# Design review: a minibinder against a Picosynechococcus DUF2007 protein

The binder covers a surface formed mainly by one helix of the DUF2007 domain-containing protein from an unclassified Picosynechococcus. Tryptophan, methionine, isoleucine and alanine side chains run along this helix beside several glutamates, and a loop near the C-terminus lies close by.

Target sequence: MTWITIKTTKARWEAEMMGEILTAHSIPNRVLDIGLGIYFGQGSQAALQVRSPDQWTALLLLSPPEDDP

Starting binder, 93 residues: SKAEKRRLEEKFYKLLSAILGIFVRFLSEMGVDVSKLREVLEAARRGEVTNLEEVLNTLRGAVEKAGDKKLMYYFRVFAPRFRTSWSKIQAAQ

Structure prediction before any mutation:
């Protein structure tokens, strides 16, 4: 039962939006701000994490709609 | 069934309220007038949405005013999810 990163985003609010999708589907998740090791004032990076058994379900739920060329 | 419809409604309103809250917060920080969107958010929090397309049009309008490509991308991510969830609620009666 391990936390794994399934998405890295340039801004925390992006990871928060994805996390709310997972929460609505009862998938435990967390958002970690990983920007402390990166220059302050840049777009902070964030990691969206889930438990390892939920990895594939979470990735499927977060798939964007098919975009057109 | 009544129990399934209520479960679908709870999931729908929980997601809608959470996502609208994030949009309102970030759009407000960018200086966009979010007064209409706040009213829509409060209706979602009360479970009182009657017309999802009106909600989505209000959100899109605010996102367009911001002119931010990332916000528009996430609007495009969430709108189909809300439409799907809404359709399931309507079918469940």
């Amino acid at each position: 039962m391990t936390w794994i990163t399934i998405k890295t985003t340039k801004a925390r609010w992006e990871a928060e939006m994805m996390g709310e999708i997972l929460t609505a589907h009862s998938i435990p998740n967390r958002v970690l701000d990983i920007g402390l090791g990166i220059y302050f004032g840049q777009g902070s990076q964030a990691a969206l994490q889930v438990r390892s058994p939920d990895q594939w379900t979470a990735l499927l739920l977060l798939s964007p709609p098919e975009d057109d060329p | 069934s009544k129990a399934e419809k209520r479960r679908l409604e709870e999931k729908f309103y929980k997601l809608l309220s959470a996502i609208l809250g994030i949009f309102v917060r970030f759009l407000s920080e960018m200086g966009v007038d979010v007064s209409k969107l706040r009213e829509v958010l409060e209706a979602a929090r009360r479970g009182e949405v009657t017309n999802l397309e009106e909600v989505l049009n209000t959100l899109r309008g605010a996102v367009e005013k911001a002119g931010d490509k990332k916000l528009m991308y996430y609007f495009r991510v969430f709108a189909p999810r809300f439409r799907t969830s809404w359709s399931k609620i309507q079918a469940a009666q």

Nothing here has been assayed: all structures and effects on binding are computed predictions. Each candidate is made from the incumbent, the best design so far, and compared with it.

## Along the target helix

In the Lys70Ile variant, predicted recognition of the target is poorer than in the starting design. Position 70 lies on binder helix 4. Neither design can be placed reliably on the target, so contacts cannot explain the difference. Lysine stays.

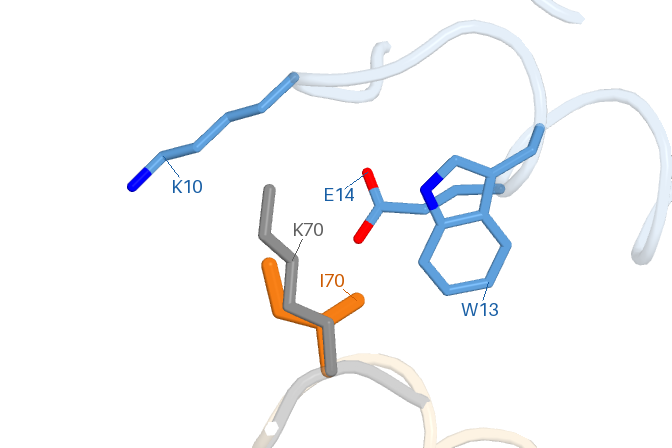
Lys70Ile with target Lys10, Trp13 and Glu14; in close-ups the old side chain is gray, the new one orange and target residues blue. Dashes in these pictures mark polar contacts in a single prediction; some don't hold up in repeat predictions, and the text doesn't count them.

As a result of Ala18Ile, on binder helix 1, predicted affinity falls. The mutation adds branched hydrophobic bulk, but the binding geometry is uncertain both before and after, leaving the cause open. Alanine is kept.

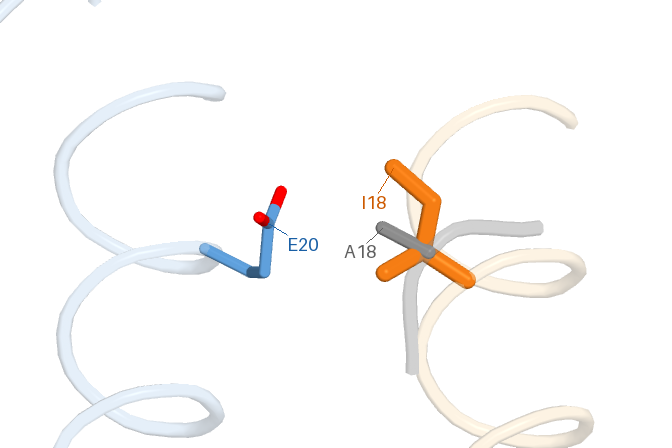
Ala18Ile with target Glu20.

If Arg81Ile is introduced into binder helix 4, binding is expected to improve. The binder, previously without a well-defined placement, now has one in which Ile81 rests against target Ala24. A compact hydrophobic side chain probably suits alanine's methyl group better than a long, charged one. This candidate becomes the incumbent.

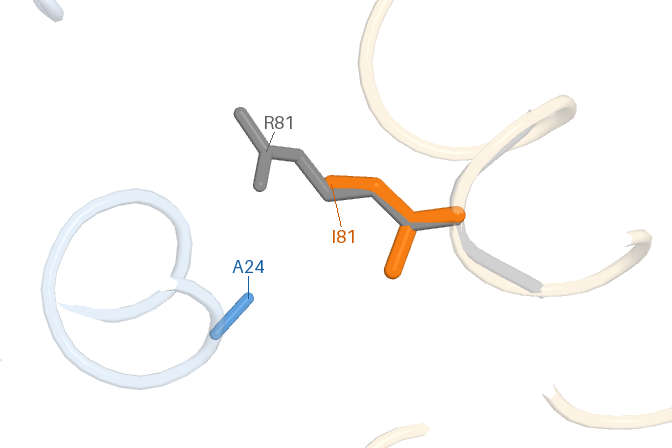
Arg81Ile with target Ala24, the old binder laid onto the new pose.

## The target's C-terminal loop and Trp13

Predicted affinity for the Tyr73Trp variant goes down. Tyr73, on binder helix 4, lies against target Ser63, Pro64 and Pro65, whereas with tryptophan the complex becomes uncertain. The larger ring may fit this proline-rich stretch poorly, and the mutation is dropped.

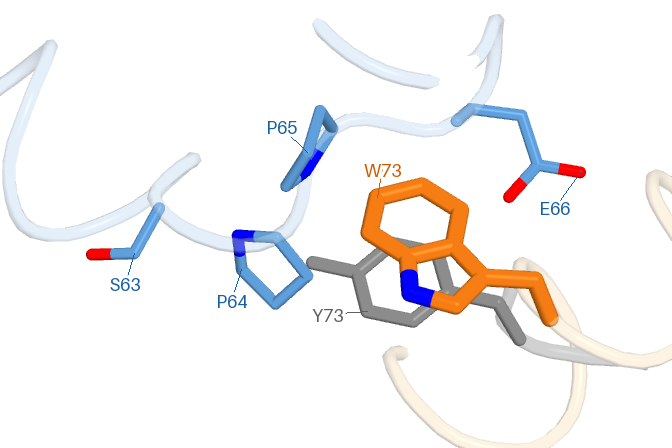
Tyr73Trp with target Ser63, Pro64, Pro65 and Glu66.

In the Phe26Tyr variant, modelled recognition is about equal to the incumbent's. Either ring at this position on binder helix 1 contacts target Trp13, and the added hydroxyl appears to offer no net benefit. The incumbent keeps phenylalanine.

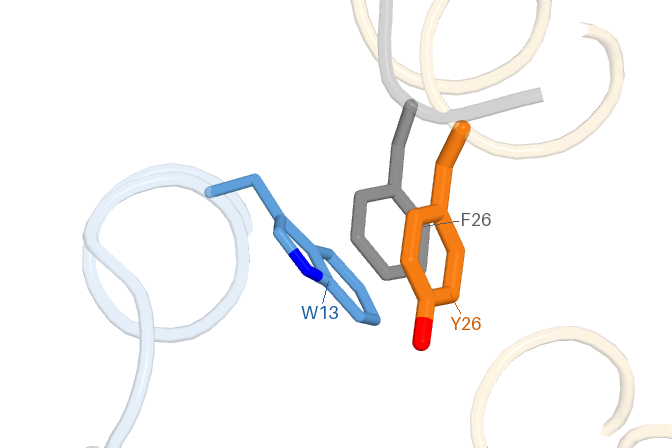
Phe26Tyr with target Trp13.

As a result of Lys70Ala, computed affinity declines. In the incumbent, Lys70 touches target Glu14, Pro65 and Asp67, forming salt bridges with the acidic residues. Alanine cannot make such bridges, which may explain why the variant has no dependable binding mode. It is set aside.

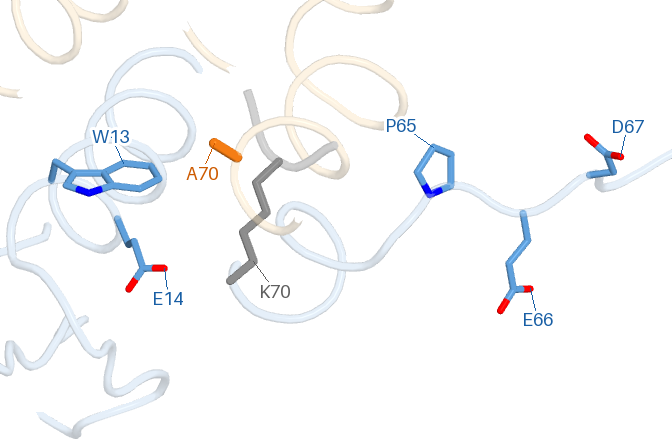
Lys70Ala with target Trp13, Glu14, Pro65, Glu66 and Asp67.

If Leu71Phe is introduced into binder helix 4, predicted binding stays about the same. Leucine and phenylalanine both meet target Trp13, suggesting that hydrophobic contact suffices here and an aromatic ring adds little. Leucine remains.

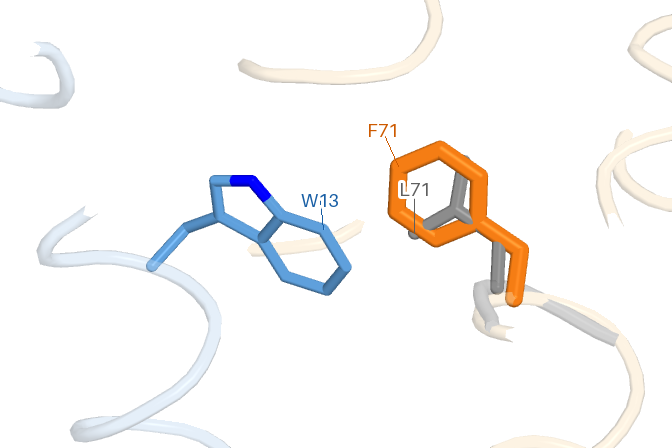
Leu71Phe with target Trp13.

## The acidic flanks and the periphery

Predicted affinity for the Ile19Arg variant goes down sharply. Ile19, on binder helix 1, sits against target Glu20. Arginine could in principle pair with that glutamate, yet the variant cannot be positioned with confidence. The site may be too confined for a long, charged side chain, and the incumbent stands.

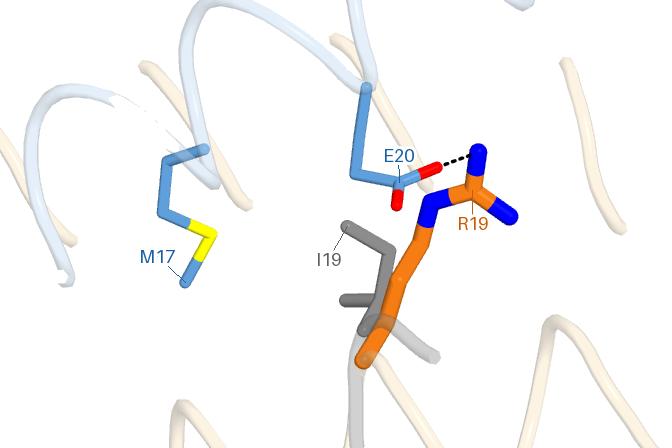
Ile19Arg with target Met17 and Glu20.

In the Arg25Tyr variant, recognition is predicted to be poorer than in the incumbent. Arg25, on binder helix 1, forms a salt bridge with target Glu16, while the tyrosine variant has no clear placement. Loss of the charge pair is a likely cause, and arginine is retained.

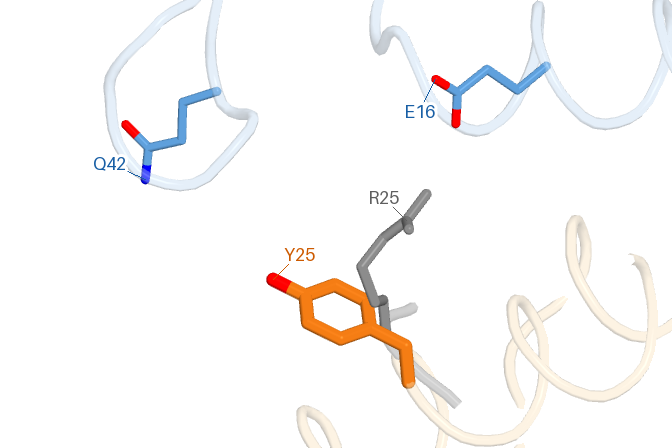
Arg25Tyr with target Glu16 and Gln42.

As a result of Ser87Ala, modelled affinity is essentially neither gained nor lost. Neither side chain at this position on binder helix 4 makes a consistent contact with the target, which fits the neutral result. The mutation is not carried forward.

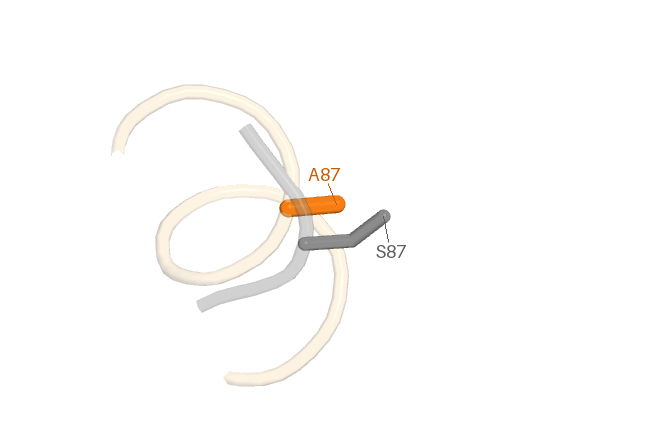
Ser87Ala, with no target residue close enough to draw.

If Lys70Glu is introduced, binding is expected to weaken. Lysine's salt bridges to target Glu14 and Asp67 give way to an ill-defined complex, and a negative charge may be repelled here. Since isoleucine and alanine also fare worse, the simplest inference is that the positive charge matters. Lys70 stays.

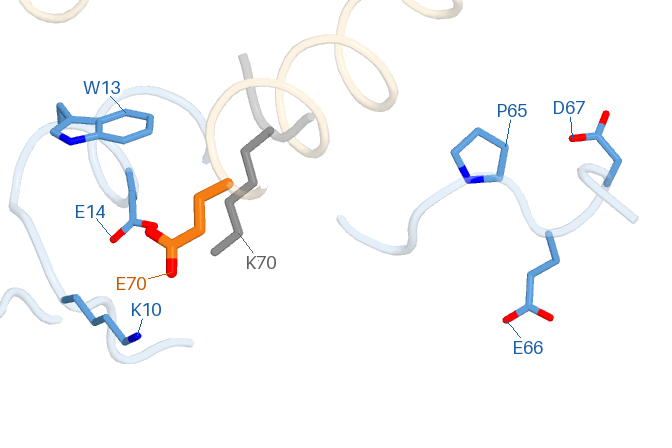
Lys70Glu with target Lys10, Trp13, Glu14, Pro65, Glu66 and Asp67.

Predicted affinity for the Tyr73Glu variant goes down. The ring that lies along target Ser63, Pro64 and Pro65 is gone, and the binder's position becomes unreliable. Taken with the tryptophan result, this suggests that the loop prefers a ring of moderate size. Tyrosine is kept.

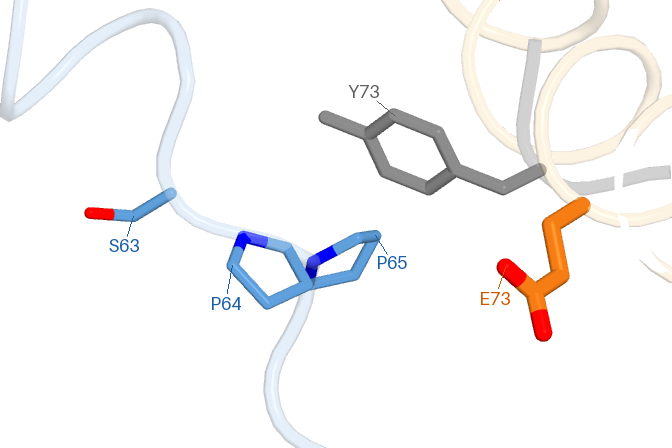
Tyr73Glu with target Ser63, Pro64 and Pro65.

## The helix face from target Trp13 to Ile21

In the Ile22Ala variant, computed recognition is poorer than in the incumbent. Ile22, on binder helix 1, nestles among target Trp13, Glu16 and Met17. Alanine is probably too short to fill this space, and the variant yields no trustworthy arrangement of the two proteins. Isoleucine remains.

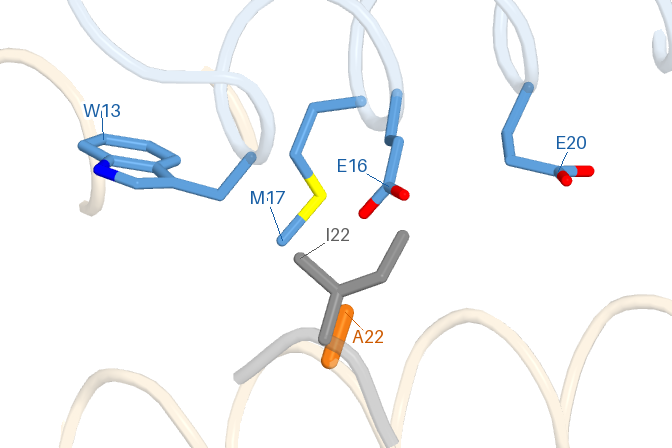
Ile22Ala with target Trp13, Glu16, Met17 and Glu20.

As a result of Ile19Val, a large gain in affinity is predicted. Valine, one carbon smaller, keeps isoleucine's contact with target Glu20, and new contacts appear elsewhere: binder Leu15 with target Ala24, binder Ala18 with target Glu20, and binder Lys70 with target Trp13. Less bulk may let the binder settle closer, a reading that also fits the poor result with arginine. The incumbent is now Ile19Val + Arg81Ile.

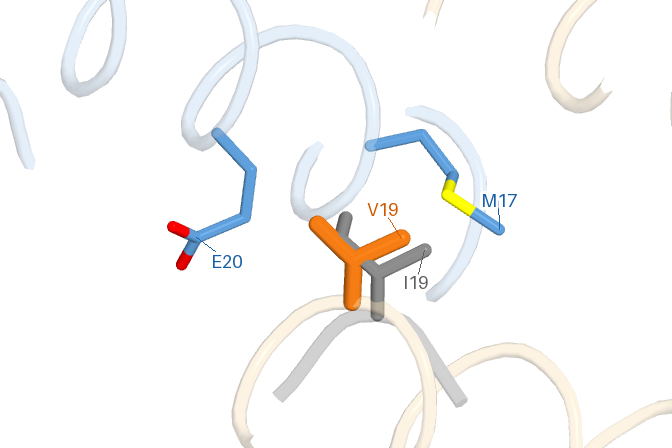
Ile19Val with target Met17 and Glu20.

If Phe26Ile is introduced, binding is predicted to improve. Both residues lean on target Trp13, so the contacts alone do not explain the gain. The smaller, branched side chain may fit the indole better than another ring does. Phe26Ile joins the incumbent.

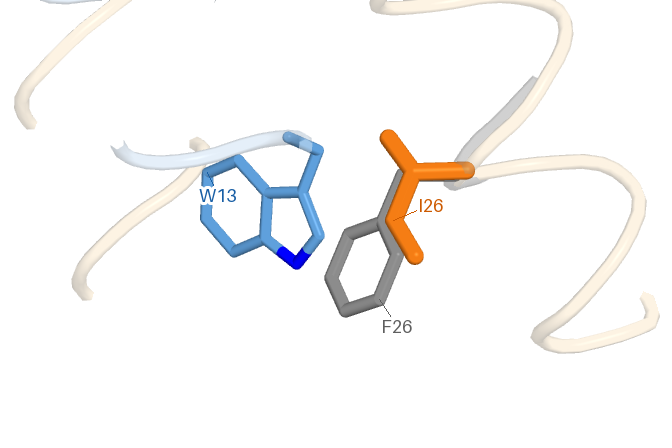
Phe26Ile with target Trp13.

Predicted affinity for the Ile22Lys variant goes down. Lysine still touches target Glu16 and forms a salt bridge with Glu20, but it gives up isoleucine's contacts with Trp13 and Met17. Binder Leu15 also loses contact with target Glu20. As with alanine, the missing hydrophobic packing seems costly, even with a new charge pair. Ile22 is retained.

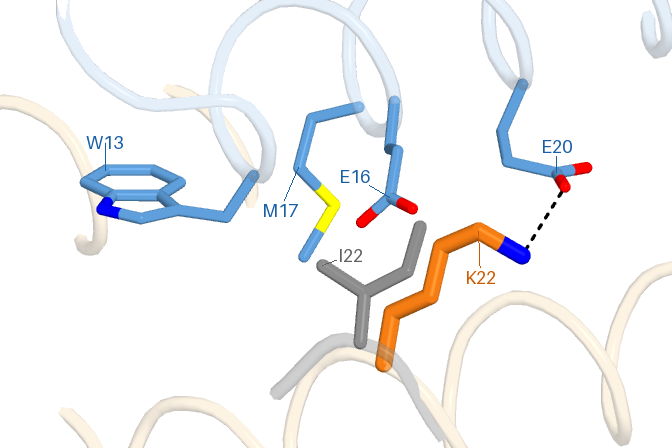
Ile22Lys with target Trp13, Glu16, Met17 and Glu20.

In the Phe78His variant, modelled recognition is poorer than in the incumbent. Phe78, on binder helix 4, presses against target Met17, Glu20 and Ile21. Histidine keeps Glu20 and Ile21 but exchanges the Met17 packing for a hydrogen bond to that residue's backbone. A smaller, polar ring probably covers this patch less well, and phenylalanine stays.

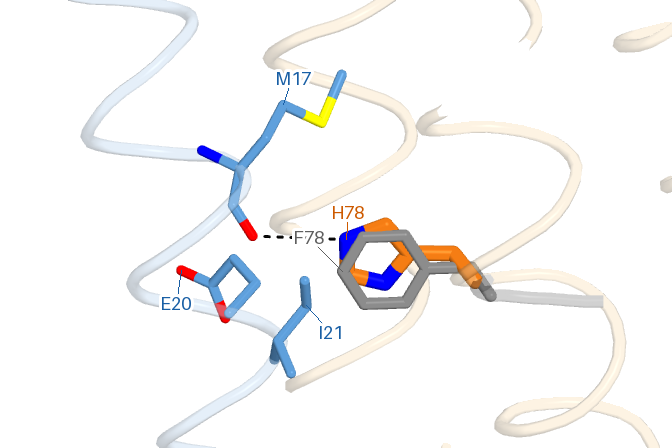
Phe78His with target Met17, Glu20 and Ile21.

As a result of Ile26Tyr, predicted affinity drops. Tyrosine contacts target Trp13 as isoleucine does, and adds a hydrogen bond to it. Given the earlier tie between tyrosine and phenylalanine, side-chain shape appears to count for more here than that bond. The incumbent is unchanged.

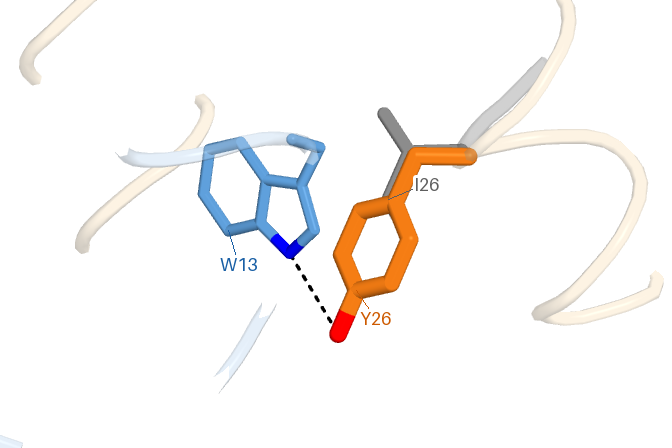
Ile26Tyr with target Trp13.

## The whole interface

The best design is Ile19Val + Phe26Ile + Arg81Ile. It is predicted to bind far better than the starting design, and its interface is modelled with confidence.

Final sequence: SKAEKRRLEEKFYKLLSAVLGIFVRILSEMGVDVSKLREVLEAARRGEVTNLEEVLNTLRGAVEKAGDKKLMYYFRVFAPIFRTSWSKIQAAQ

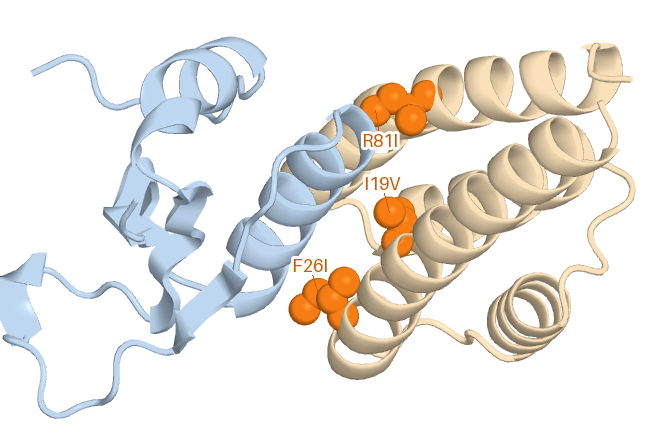
The final complex, with the target pale blue, the binder pale orange and side chains that differ from the start as orange spheres.

The predictions favor hydrophobic coverage of the target helix by binder helices 1 and 4. Binder Ile22, Ile26, Leu71 and Tyr74 gather around target Trp13, while binder Ile22, Phe23, Tyr74 and Phe78 cover target Met17. Further along, binder Tyr74, Val77 and Phe78 meet target Ile21, and binder Leu15 and Ile81 meet target Ala24. Binder positions 15, 23, 74 and 77 are not varied, so their roles rest on modelled contacts alone.

Among the binder side chains compared, the predictions favor a small branched valine at 19, isoleucine at 22, 26 and 81, and phenylalanine at 78. Positive charge is favored at the flanks, where binder Arg25 pairs with target Glu16 and binder Lys70 with target Glu14. Alanine at 18 and tyrosine at 73 are worth keeping, although the first comparison lacks a reliable structure and Tyr73's loop contacts do not appear in the final interface. Position 71 tolerates phenylalanine, and 87 tolerates alanine.

The predictions disfavor removing the flanking positive charges, placing a long, charged residue at 19, 22 or 81, shrinking 22 to alanine, or returning an aromatic ring to 26. At 22, 26 and 78, the variant that adds a salt bridge or hydrogen bond is predicted to bind less well, so on this face of the target, well-fitted hydrophobic packing appears to come first.